Client: The target is a DUF2384 domain-containing protein from Pseudomonadota.

Target sequence: MSTTPHHDDFAKVLAAALEVQPDQQRAEIFIKIEPIAAFGGRTLLQLVAEGRTDAAISYLESISSGFEG

Starting nanobody: QVQLQESGGGLVQAGGSLRLTCALSERNDNILELGWFRQPPGKEREFVASLKVAFSSTHYTDSVKGRFTISRDNAENTLYLQMNSLKTEDTAVYYCAARVIDPRRGGETYYYWGQGTQVTVSS

Consultant: Every structure and binding outcome discussed here is computed, not measured.

Client: The first trial is L32A/L34E, numbering sequentially along each chain. What happens?

Consultant: It is predicted to impair binding greatly. In the starting design, our template, CDR1 residue L32 rests against the target's Y59 and S62, while L34 grazes target F67. The variant cannot be placed reliably on the target. Lost hydrophobic contact or a charge at a probably buried position could be responsible.

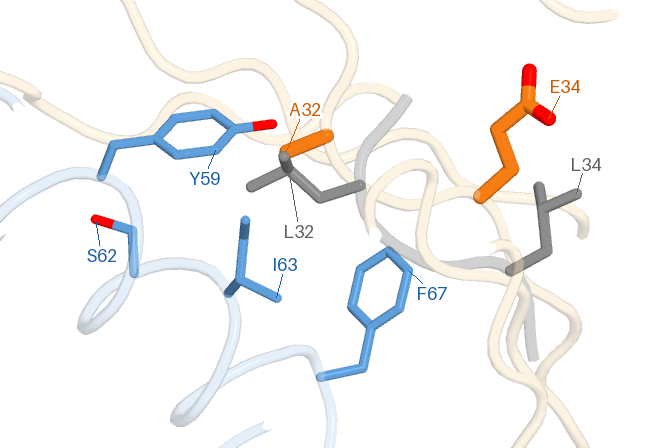
L32A/L34E near target Y59, S62, I63 and F67, with old side chains gray, new ones orange and target residues blue. Throughout, dashed lines are the polar contacts of just the one model drawn; only those that persist from model to model count as bonds in the text.

Client: What about N28D/E108R/Y111D?

Consultant: That combination is predicted to impair binding, and it yields no trustworthy complex. Of the original residues, only Y111 in CDR3 has a steady contact, against target F67. Aspartate is a poor partner for a phenyl ring, which makes Y111D the main suspect, though it is not tested alone.

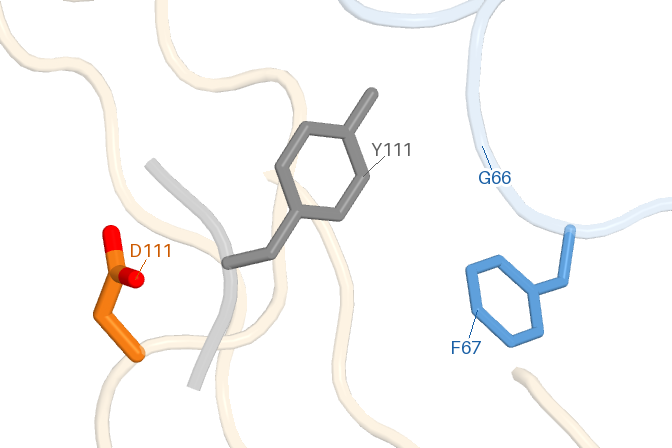
Y111D with target G66 and F67.

Client: And Y110H, next door in CDR3?

Consultant: Predicted binding is essentially unchanged. Neither side chain stays in contact with the target. Binder R99 loses a hydrogen bond to the backbone of target I63, at no evident cost. The template stays the same.

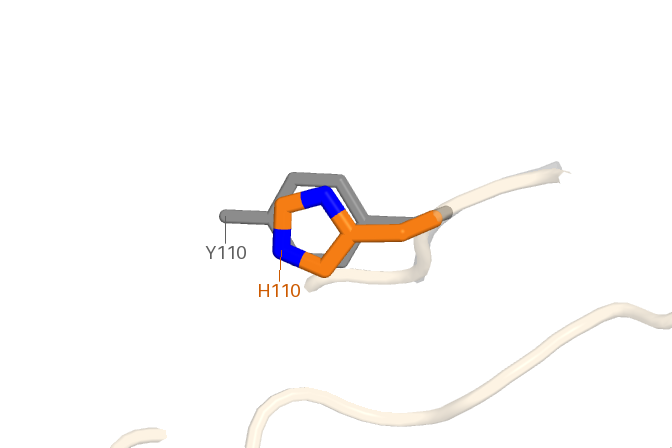
Y110H, with no target residue near enough to draw.

Client: How does S50F in CDR2 fare?

Consultant: The prediction is that it impairs binding severely. The small S50 lies against target F67, and with phenylalanine there, no dependable binding mode emerges. A second ring may crowd the space F67 needs.

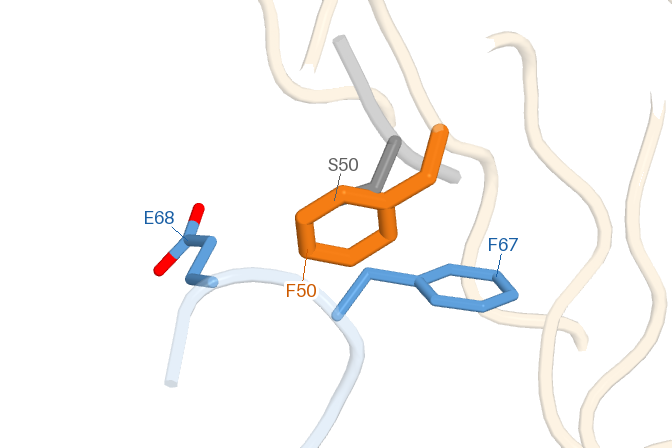
S50F with target F67 and E68.

Client: What does A97F do?

Consultant: It is predicted to impair binding. A97, at the base of CDR3, also touches target F67, and the variant's placement is uncertain. Again, I infer that there is too little room for a ring.

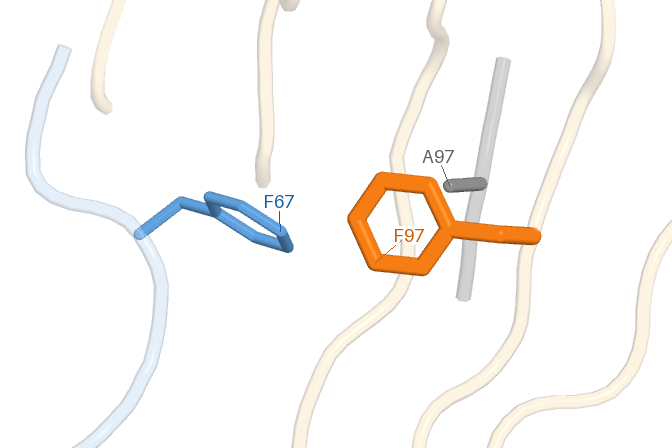
A97F with target F67.

Client: Next is N30G/I101Y.

Consultant: This pair is predicted to improve binding greatly and becomes the template. In CDR3, I101 touches just target Y59, whereas Y101 lies against F39, S58, Y59 and S62 and hydrogen-bonds to S58. Tyrosine's ring and hydroxyl seem well matched to this mix of aromatics and serines.

In CDR1, N30 brushes target A37 and A38, and G30 only A38, but neighbouring D29 gains a backbone-to-backbone hydrogen bond with A38. Either mutation may contribute. Binder R99 loses its bond to target I63 here too.

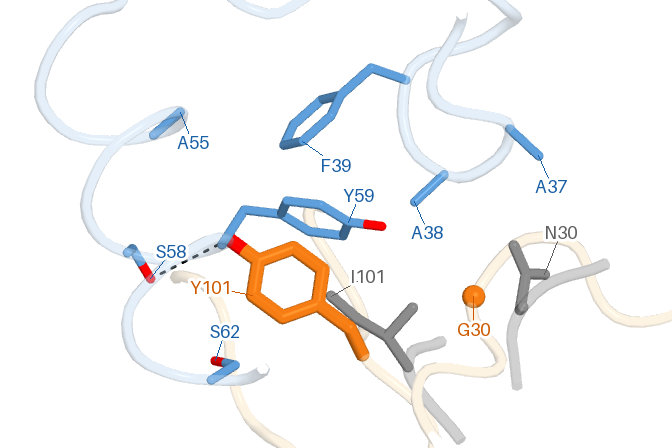
N30G/I101Y with target A37, A38, F39, S58, Y59 and S62.

Client: What comes of R99Y/Y101M/P103M, all in CDR3?

Consultant: Together they are predicted to impair binding. Y99 keeps the arginine's contacts with target G66 and F67 and its hydrogen bond to the S62 backbone. M103, like the proline, touches target A38 and F39. M101, however, retains only Y59 and loses the bond to S58, so it is the likeliest cause.

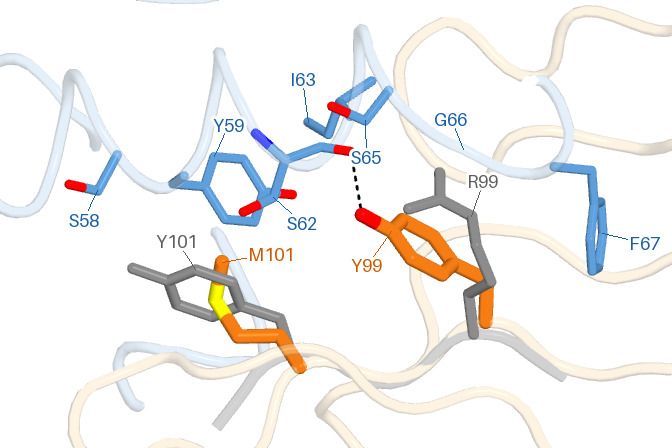
R99Y and Y101M with target S58, Y59, S62, G66 and F67.

Client: And Y101N by itself?

Consultant: That is predicted to impair binding sharply. Asparagine merely skims target S62, giving up the tyrosine's packing and its bond to S58. Binder F55 also loses touch with target R26, although R99 regains its bond to I63. This single mutation shows how much the template relies on Y101, probably for its reach and flat surface.

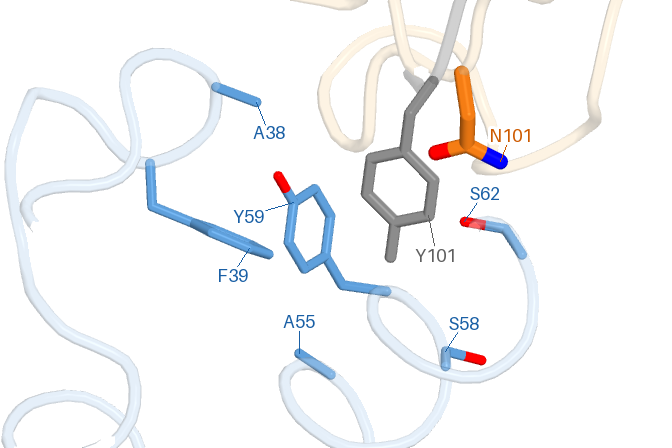
Y101N with target F39, S58, Y59 and S62.

Client: What is the outcome for R99L?

Consultant: It is predicted to improve binding, and it joins the template. Leucine gives up the hydrogen bond to target S62 but still sits against G66 and F67, where a compact nonpolar side chain plausibly fits better than a long charged one. Binder L32 now reaches target I63, and K52 and Y111 gain hydrogen bonds to the backbones of target S64 and F67, respectively. Binder E33 loses contact with target G66, as F47 does with E68.

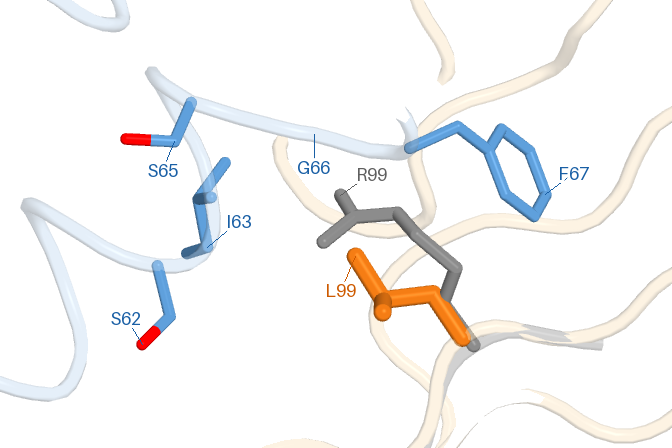
R99L with target S62, I63, G66 and F67.

Client: How about A54E/A97V/G106S?

Consultant: The set is predicted to impair binding greatly. In CDR2, A54 touches target F30 and I63. E54 keeps those contacts and hydrogen-bonds to Y59, but puts a negative charge on a hydrophobic patch near the target's E34, so repulsion is a plausible cause. V97 still touches target F67, and S106 grazes S58 where glycine has no steady contact. Neither can be ruled out.

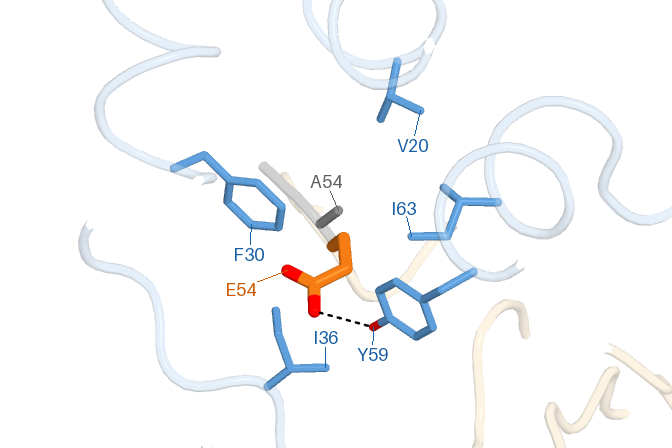
A54E with target V20, F30, Y59 and I63.

Client: And A54V/V100I?

Consultant: Here too, the mutations are predicted to impair binding. V54 meets target F30 and I63 just as alanine does, and position 100 in CDR3 has no lasting contact either way. Binder K52 loses its bond to target S64, and F55 its contact with R26. The branched valine may nudge CDR2, but the contacts give no firm explanation.

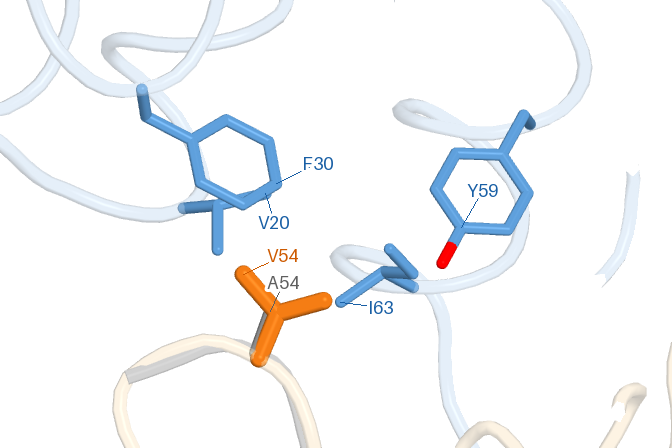
A54V with target V20, F30, Y59 and I63.

Client: What does L99D give?

Consultant: It is predicted to impair binding heavily. Aspartate keeps the leucine's contact with target F67 but not G66. Binder S50 parts from F67, and the hydrogen bonds from K52 and Y111 disappear, while framework residue F47 picks up target F67 and E68. This suggests that the target's tail shifts when it meets a carboxylate in place of a nonpolar surface.

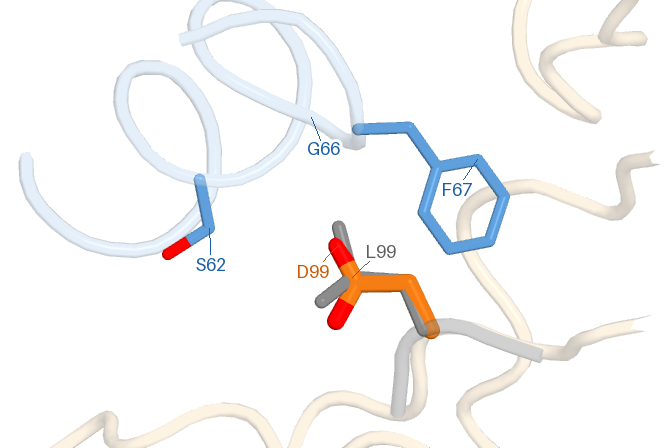
L99D with target S62, G66 and F67.

Client: How does Y101W compare?

Consultant: Tryptophan is predicted to impair binding. It covers the same target residues as tyrosine, adds A38, and hydrogen-bonds to S62 instead of S58. Elsewhere, binder P103 loses target F39, F55 loses R26, and K52 loses its bond to S64. The larger ring seems to gain contact at the expense of the overall fit.

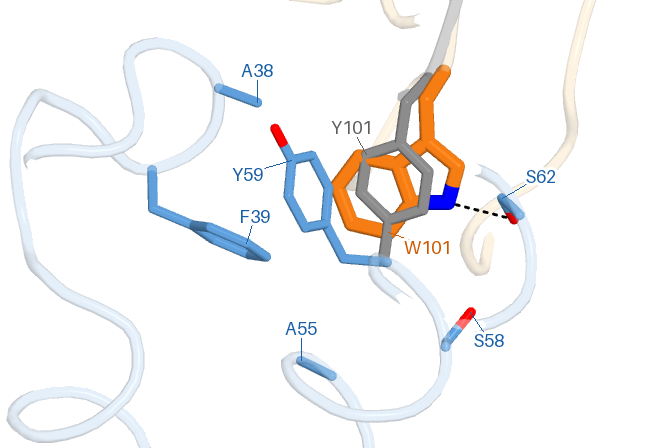
Y101W with target A38, F39, S58, Y59 and S62.

Client: Then comes L32Q/F55Y/Y111F.

Consultant: These are predicted to impair binding greatly, leaving no credible arrangement of the complex. In the template, L32 contacts target Y59, S62 and I63, F55 in CDR2 contacts V20, Q21, R26 and F30, and Y111 lies against F67 and bonds to its backbone. The mutations add polar groups at largely hydrophobic sites and remove the Y111 hydroxyl. Their effects cannot be separated.

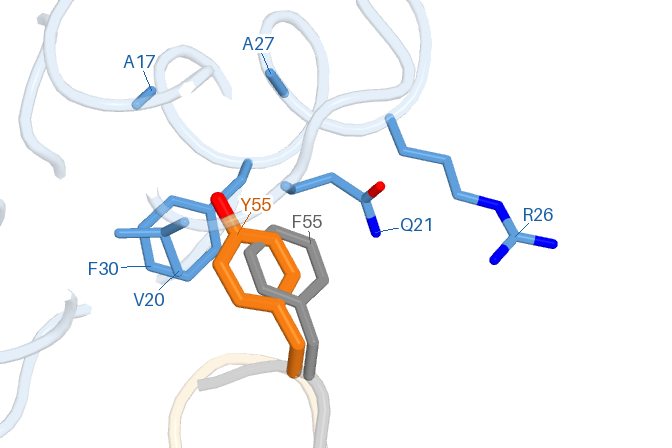
F55Y with target V20, Q21, R26 and F30.

Client: What does S50F do on the current template?

Consultant: Once more it is predicted to impair binding severely. This time the complex can be modelled: F50 touches target E68 as well as the serine's partner F67, and binder E33 regains G66. But the hydrogen bonds from K52 to target S64 and Y111 to F67 vanish, as does the contact of F55 with R26. That fits the idea of a bulky ring displacing the target's tail.

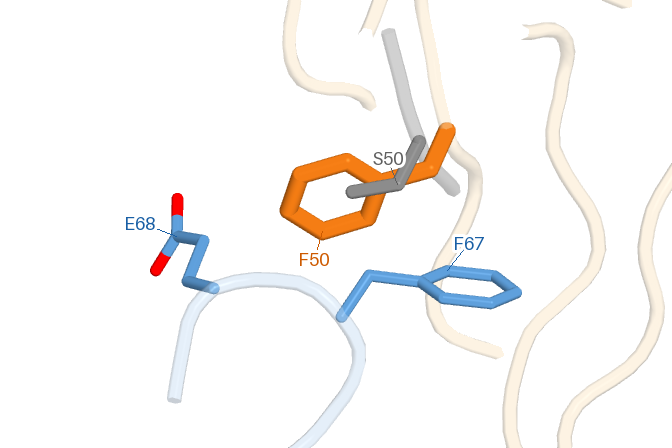
S50F with target F67 and E68.

Client: What about E33Y/Y101E?

Consultant: The pair is predicted to impair binding greatly, and no convincing complex forms. In the template, CDR1 residue E33 touches target F67 and hydrogen-bonds to its backbone, which tyrosine may be unable to reproduce. Y101E replaces the ring lying on target F39 and Y59 with a charge. Given Y101N, that alone might suffice, so E33's importance remains uncertain.

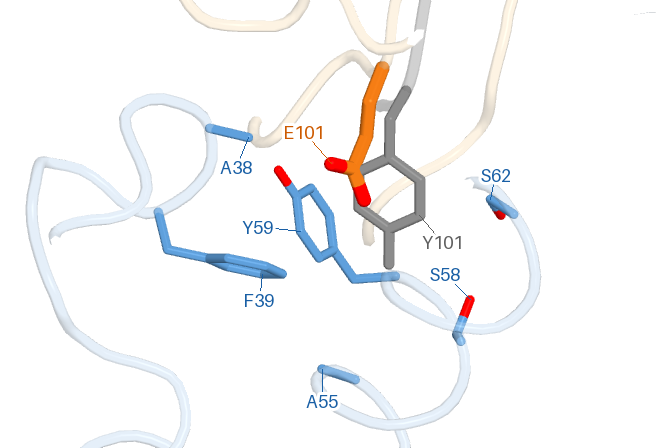
Y101E, laid onto the earlier design's pose, with target F39, S58, Y59 and S62.

Client: And F55W/S57I/G106L?

Consultant: This combination is predicted to improve binding and is carried forward. W55 keeps the phenylalanine's contacts with target V20, Q21 and F30, adds A17 and A27, and meets R26 through a hydrogen bond to its backbone. Positions 57 and 106 have no steady contacts in the template, but I57 now touches target V20, and L106 lies against D54, A55 and S58. Binder G107 adds a backbone hydrogen bond to S58.

Binder K52 loses its bond to target S64, and A54 its contact with I63. The added hydrophobic coverage probably outweighs this, though no single mutation can take the credit.

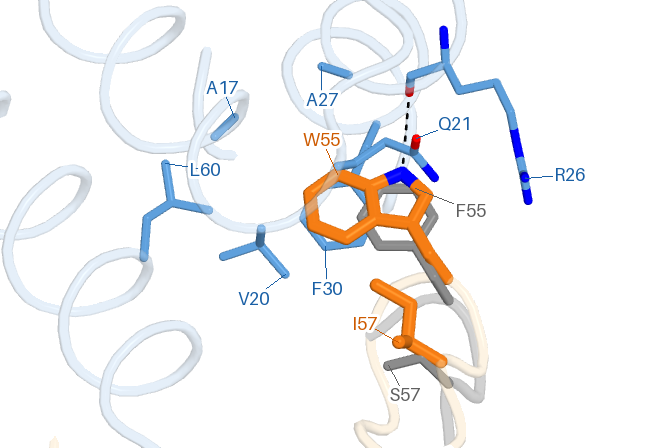
F55W and S57I with target A17, V20, Q21, R26, A27 and F30.

Client: Which design is best overall?

Consultant: The one carrying N30G/F55W/S57I/R99L/I101Y/G106L. Its interface is modelled with confidence, and it is predicted to bind far better than the start.

Final sequence: QVQLQESGGGLVQAGGSLRLTCALSERNDGILELGWFRQPPGKEREFVASLKVAWSITHYTDSVKGRFTISRDNAENTLYLQMNSLKTEDTAVYYCAALVYDPRRLGETYYYWGQGTQVTVSS

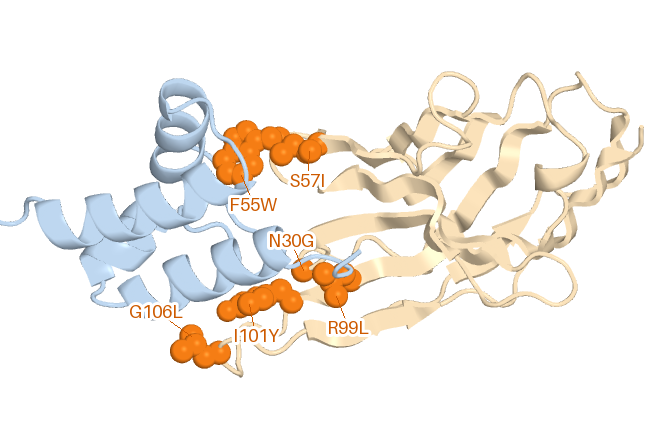
The final complex, with the target pale blue, the binder pale orange and side chains that differ from the start as orange spheres.

Client: So what does this target want from a binder?

Consultant: The predictions favor complementary surfaces at three places. Target F67 needs a snug pocket, lined by binder E33, F37, S50, A97, L99 and Y111. Keep 50 and 97 small and 99 nonpolar, and preserve the hydrogen bonds from E33 and K52 to the target backbone.

Around target F39, S58, Y59 and S62, they favor tyrosine at binder position 101 over both a smaller polar residue and a larger ring, with L32, P103 and L106 supplying nonpolar contact nearby. Around target V20 and F30, they favor W55 with I57 and a small A54, though that evidence comes from combined mutations.

Avoid rings at 50 and 97, aspartate at 99 and, more tentatively, acidic residues at 54 and 111 or a smaller or polar residue at 32. Extra contact appears to help only when it leaves the rest of the interface well seated.